Client: How does a nanobody grip a mostly helical surface where greasy side chains sit right beside acidic ones? Covering the first kind is favorable, but burying the second without a partner is costly. My target is a polymerase beta nucleotidyltransferase domain-containing protein from Leptospira.

Target sequence: MKIETKKELIEELTKIKPILNNDFGVLKIGIFGSFAKDTVNSNSDVDLLVEMKSPDFDSFVGLKIFLENLFERNVDLVRKRNQIKPSFLNRIQKDIINV

Starting nanobody: EVQLVESGGGVVQPGGSLRLSCAASGSDISIPYAYWYRQAAGIERELIATINRSDNTSYVDSVKGRFTISRDNSENTMYLQMNSLRAEDTGLYYCAAIIRSGGKLRQYWGQGTLVTVSS

Consultant: We can follow that balance through the swaps, all made on the binder, with each chain numbered sequentially rather than by an antibody scheme. Every structure and outcome here is computed, and none is confirmed by experiment.

Client: The first trial pairs P32→Q with R100→N. The CDR1 proline grazes target D58, and the CDR3 arginine forms a salt bridge with it.

Consultant: This comes out far behind the start in the prediction, with no reliable placement on the target. Losing the charge pair or the proline's stiffness could be responsible.

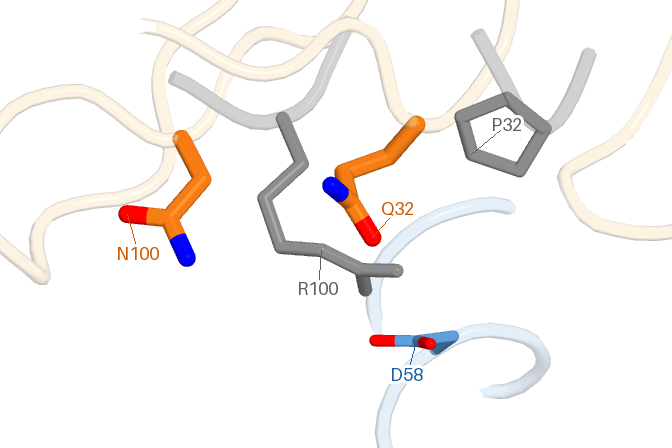
R100→N and P32→Q near target D58, with old side chains gray, new ones orange and target residues blue. Each close-up shows one of several predicted models, with close polar atoms joined by dashes; only those that persist from model to model count as bonds in the text.

Client: What about P32→N, N56→T and I98→Y? The proline skims target D58, the asparagine skims target N22 and D23, and the isoleucine rests on target G62, I65 and F66.

Consultant: The prediction puts it far behind, without a convincing complex. Tyrosine may be too bulky against that helix, though the proline is also gone again.

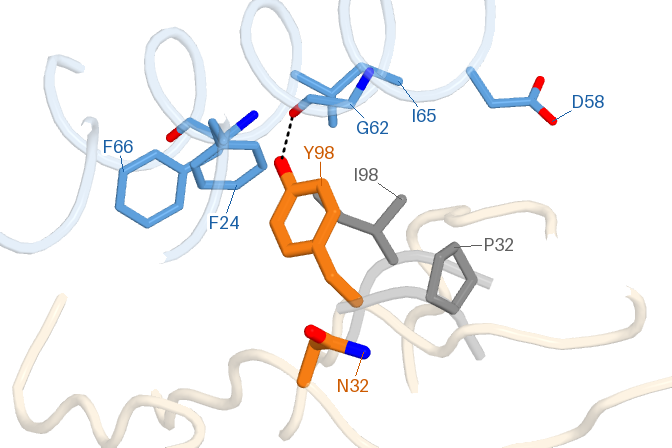
I98→Y and P32→N with target D58, G62, I65 and F66.

Client: Next are T50→V, R53→K and R106→D. In CDR2, the threonine hydrogen-bonds to target D23 and the arginine bridges to target D56 and D58. Binder R106 only brushes target I65.

Consultant: It comes out about level, so the start stays. Valine lies against target I19 and D23, lysine keeps both salt bridges, and aspartate remains peripheral. New packing may offset the threonine's lost hydrogen bond.

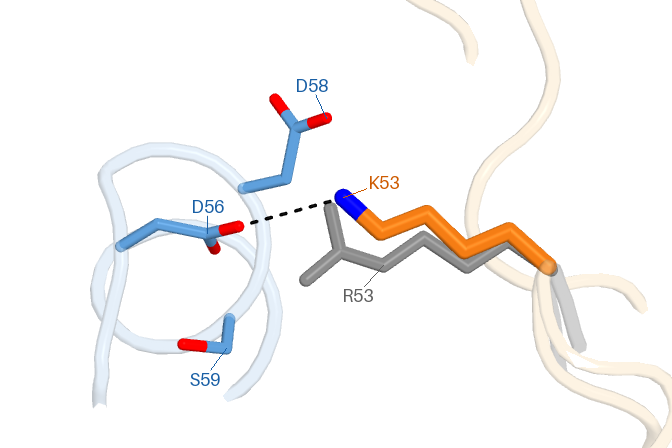
R53→K beside target D56, D58 and S59.

Client: And N52→S, S58→N and L105→F? Binder N52 hydrogen-bonds to the backbone of target N22 and D23, the serine bonds to target N22, and the leucine covers target F57, D58 and V61.

Consultant: That falls far behind in the prediction, and its docking is uncertain. Changing side-chain lengths could break the CDR2 hydrogen bonds, or the ring could crowd the leucine's site.

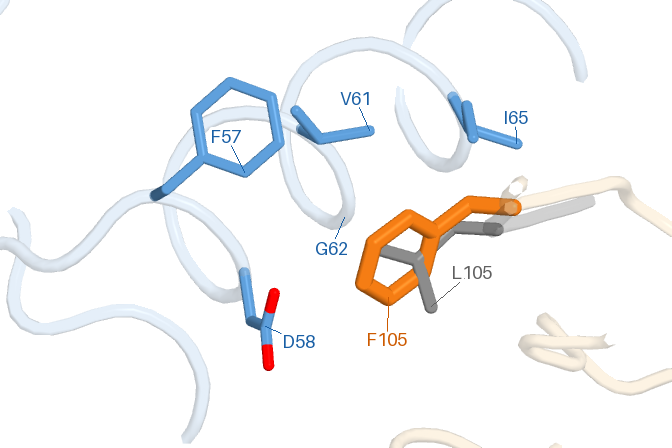
L105→F among target F57, D58, V61 and I65.

Client: Suppose T50→K and R53→Y replace the partners of target D23 and of target D56 and D58, respectively.

Consultant: The pair comes out far behind, with no dependable binding geometry. Tyrosine cannot make salt bridges, and lysine may lack room despite the nearby acid.

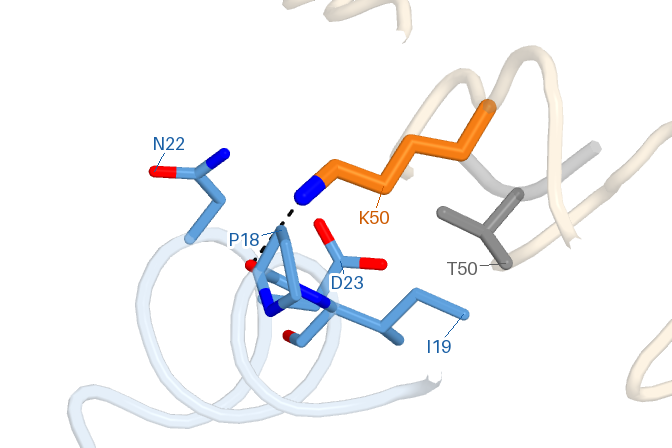
T50→K near target I19, N22 and D23.

Client: How do S58→N and I98→V fare? The serine bonds to target N22, while the isoleucine sits on target G62, I65 and F66.

Consultant: They land far behind in the prediction, which finds no trustworthy pose. S58→N features in a second setback, casting suspicion on it, but the shorter valine could also leave a gap.

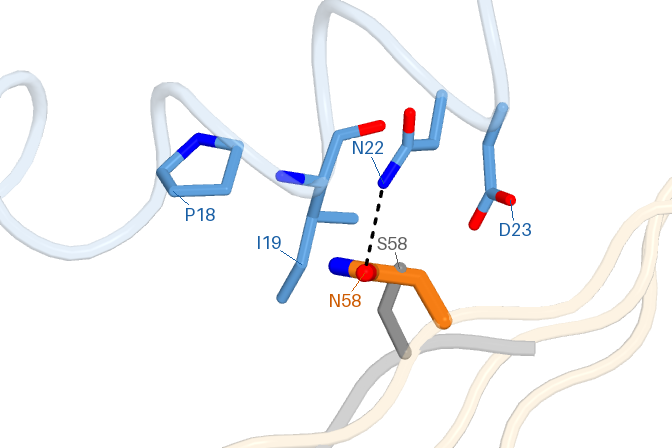
S58→N beside target P18, I19, N22 and D23.

Client: Now take L105→M and R106→D in CDR3. The leucine touches target F57, D58 and V61, and the arginine hardly reaches target I65.

Consultant: This comes out ahead in the prediction and becomes the best design so far, carrying both swaps forward. Methionine lies on target D58 and V61, while aspartate stays marginal. These contacts don't explain the gain.

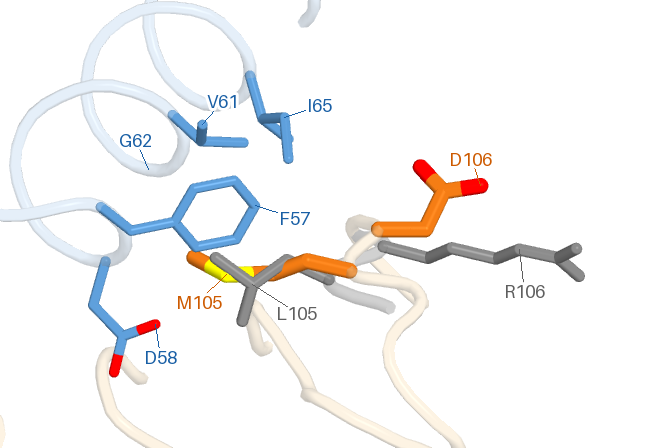
L105→M and R106→D with target F57, D58, V61 and I65.

Client: On that design come T50→V, R53→K and I98→Q. The threonine bonds to target D23, the arginine pairs with target D56 and D58, and the isoleucine covers target G62, I65 and F66.

Consultant: The prediction places it ahead, so all three enter the best design so far. Valine meets target I19 and D23, lysine holds both bridges, and glutamine hydrogen-bonds to the backbone of target G62. Binder Y33 also gains contacts with target D23, S59 and G62. The added bonds may help, but no swap is isolated.

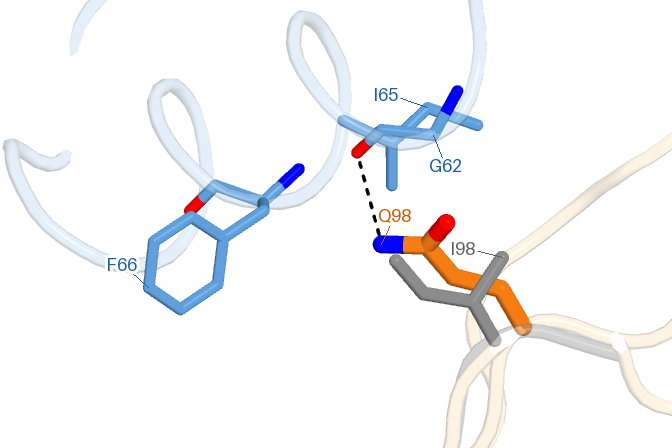
I98→Q against target G62, I65 and F66.

Client: Then Y35→M, Q98→I and M105→L? In this design the CDR1 tyrosine touches target F24 and F66, the glutamine bonds to target G62, and the methionine meets target D58, V61 and I65.

Consultant: It comes out ahead in the prediction and is now the best design so far. Binder M35 and I98 both rest on target F66, and leucine covers target F57, V61 and I65. With two swaps reverted, only Y35→M separates this from the third trial's level design, so that comparison credits the methionine. A flexible chain plausibly fits against target F66 better than a rigid ring.

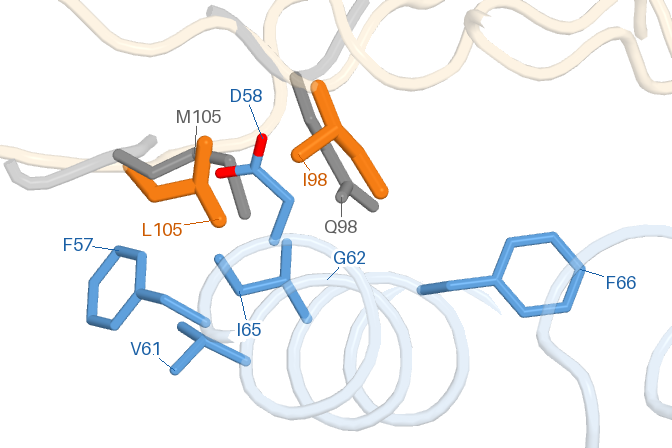
M105→L and Q98→I along target F57, V61, G62, I65 and F66.

Client: What of Y33→D, T57→E and L105→V? The tyrosine lies on target F24 and S59, the threonine's backbone bonds to target N22, and the leucine spans target F57, V61 and I65.

Consultant: They come out far behind, with no credible pose predicted. Adding two acids against an acidic surface while shrinking two packing side chains is the likely trouble.

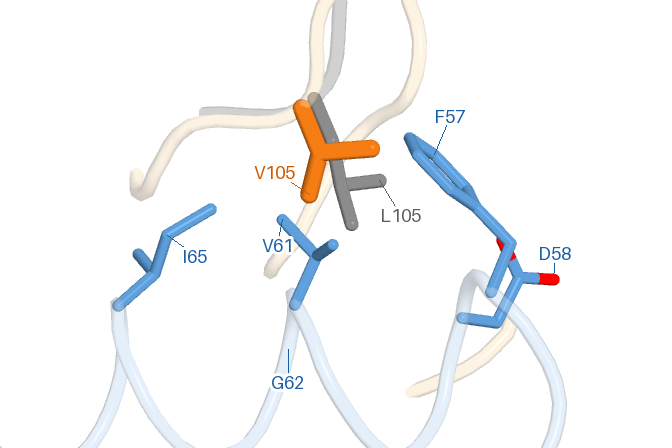
L105→V laid onto the earlier design's pose, with target F57, V61 and I65.

Client: Consider Y33→S, K53→E and N56→Q. The ring contacts target F24 and S59, the lysine pairs with target D56 and D58, and the asparagine bonds to the backbone of target N22.

Consultant: In the prediction this drops far behind and cannot be placed with confidence. Glutamate probably repels the two aspartates, and serine cannot fill the ring's space.

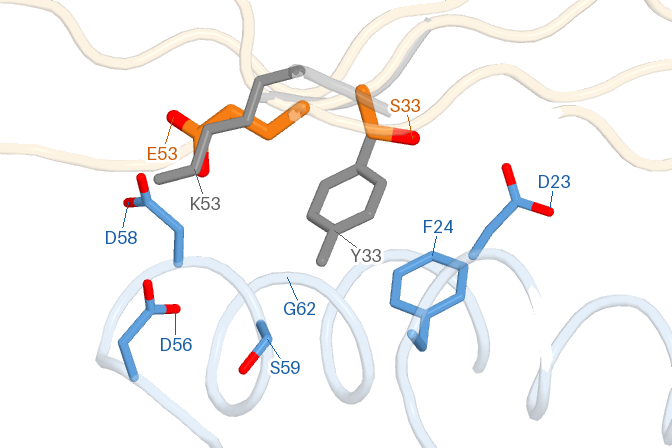
Y33→S and K53→E laid onto the earlier design's pose, with target F24, D56, D58 and S59.

Client: And Y33→S with S58→D and Q107→M? Besides the ring on target F24, that changes a serine bonded to target N22 and D23 and a glutamine against target N69.

Consultant: It ends up far behind, its predicted position unresolved. An acid beside target D23 looks unfavorable, though the missing ring could matter as much.

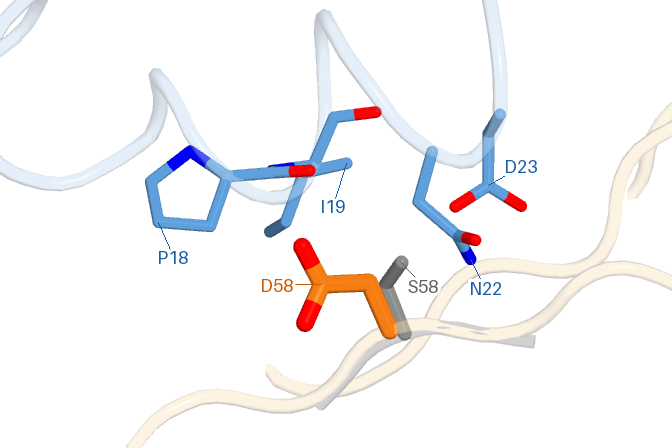
S58→D laid onto the earlier design's pose, with target I19, N22 and D23.

Client: What happens with L105→M and D106→H? The leucine sits on target F57, V61 and I65, and the aspartate just grazes target I65.

Consultant: The prediction is about level, and neither is kept. Methionine covers target F57, D58 and V61, and histidine stays at the edge. Binder position 106 seems tolerant, probably because it makes so little contact.

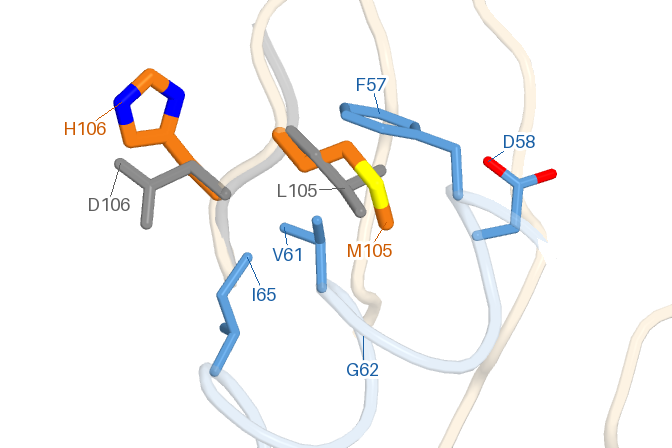
L105→M and D106→H near target F57, D58, V61 and I65.

Client: Next, S58→A, I98→H and L105→M. The serine bonds to target N22 and D23, the isoleucine meets target G62, I65 and F66, and the leucine meets target F57, V61 and I65.

Consultant: This comes out far behind, lacking a reliable predicted complex. Methionine is tolerated in other trials, so the likelier causes are the lost hydroxyl or a polar ring on a greasy patch.

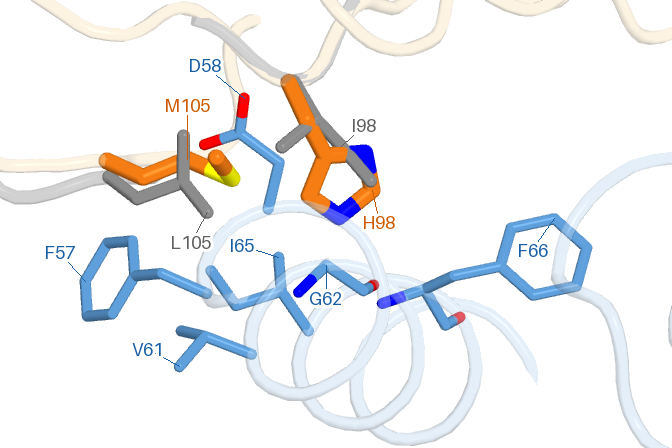
L105→M and I98→H laid onto the earlier design's pose, with target F57, V61, I65 and F66.

Client: How about Y33→S, V50→F and I51→R? The tyrosine touches target F24 and S59, the valine touches target I19, D23 and F66, and the isoleucine skims target D23.

Consultant: The prediction leaves it far behind. Phenylalanine reaches target F24, but serine scarcely does, and arginine finds no lasting partner. Binder K53 loses its bridge to target D58, and binder I98 leaves target I65. Moving the bulk may shift the whole binding face.

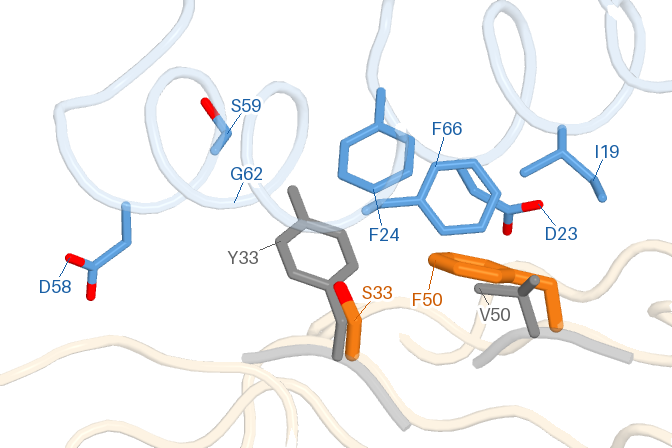
V50→F and Y33→S with target I19, D23, F24 and F66.

Client: And Y33→F with N56→R? The tyrosine rests on target F24 and S59, and the asparagine bonds to the backbone of target N22.

Consultant: They come out roughly even in the prediction and are not carried forward. Phenylalanine keeps both contacts and adds target G62, while arginine bonds to both backbone and side chain of target N22. The tyrosine's hydroxyl therefore looks dispensable.

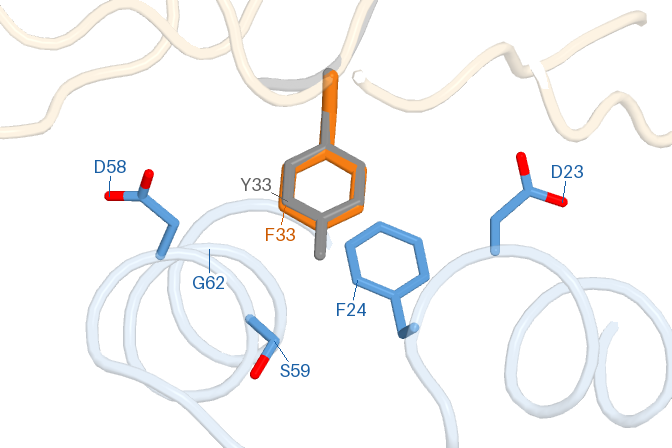
Y33→F against target F24, S59 and G62.

Client: Take Y33→M, N56→F and R100→K. These replace the ring on target F24, the asparagine bonded to target N22 and the arginine paired with target D58.

Consultant: That set falls far behind in the prediction. Methionine touches target D23 and F24, phenylalanine meets target N22 without a hydrogen bond, and lysine keeps the salt bridge. Binder K53 again loses target D58, and binder I98 loses target I65, hinting that a ring at binder position 33 helps seat the other loops.

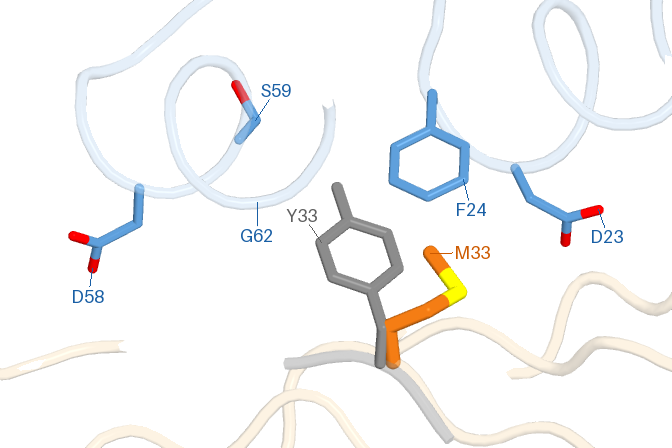
Y33→M near target D23, F24 and S59.

Client: What do Y33→E and S58→Y do? The tyrosine covers target F24 and S59, while the serine touches target I19 and bonds to target N22 and D23.

Consultant: Together they come out far behind in the prediction. Glutamate sits close to the like charge of target D23, and the new tyrosine keeps target I19 but makes neither hydrogen bond. Both repulsion and lost bonding probably contribute.

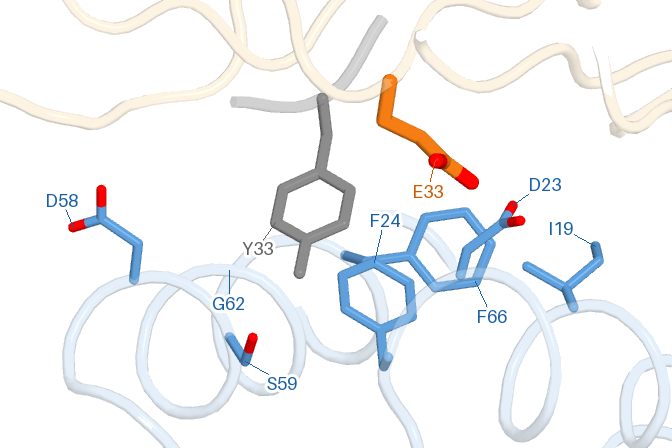
Y33→E beside target D23, F24 and S59.

Client: And N56→L, R100→L and L105→I? The asparagine bonds to target N22, the arginine bridges to target D58, and the leucine covers target F57, V61 and I65.

Consultant: This comes out behind in the prediction. Binder L56 only brushes target N22 and D23, binder L100 has no stable contact, and isoleucine misses target V61. The greasy replacements apparently give up polar bonds without gaining packing.

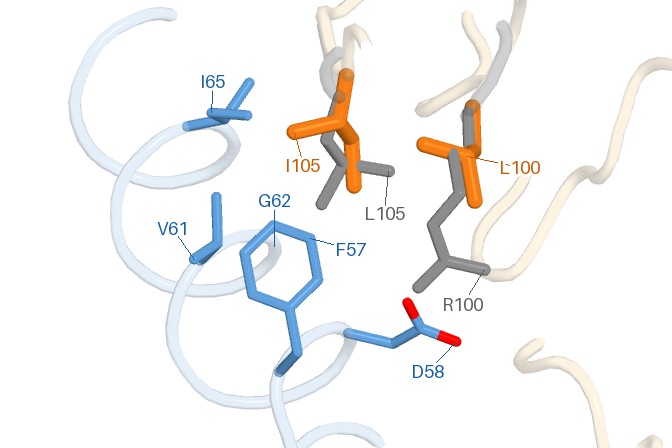
L105→I and R100→L with target F57, D58, V61 and I65.

Client: Which design is best overall?

Consultant: The ninth trial's, carrying Y35→M, T50→V, R53→K and R106→D. It comes out far ahead of the start, with a confidently predicted interface.

Its sequence: EVQLVESGGGVVQPGGSLRLSCAASGSDISIPYAMWYRQAAGIERELIAVINKSDNTSYVDSVKGRFTISRDNSENTMYLQMNSLRAEDTGLYYCAAIIRSGGKLDQYWGQGTLVTVSS

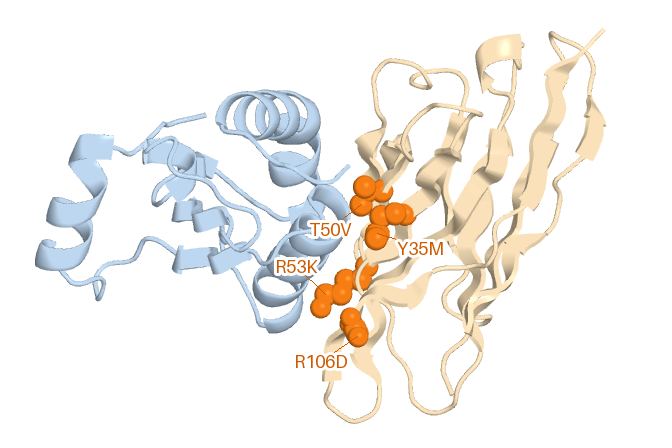
The whole final complex, with the target pale blue, the binder pale orange and side chains that differ from the start as orange spheres.

Client: So what does this target want from a binder?

Consultant: The predictions favor medium-sized nonpolar side chains over its greasy patches: binder M35, V50 and I98 around target F66, and leucine or methionine at binder position 105 over target V61. Glutamine can also serve at binder position 98. Y35→M has the clearest individual support, while the other preferences are inferred from grouped swaps.

They also favor tyrosine or phenylalanine at binder position 33 against target F24, positive charges at binder positions 53 and 100 facing the acidic patch of target D56 and D58, and small hydrogen-bonding residues, binder N52 and S58, at target N22 and D23. They disfavor acids near the target's aspartates, bulky replacements at binder positions 50, 98 and 105, and greasy side chains in place of polar partners.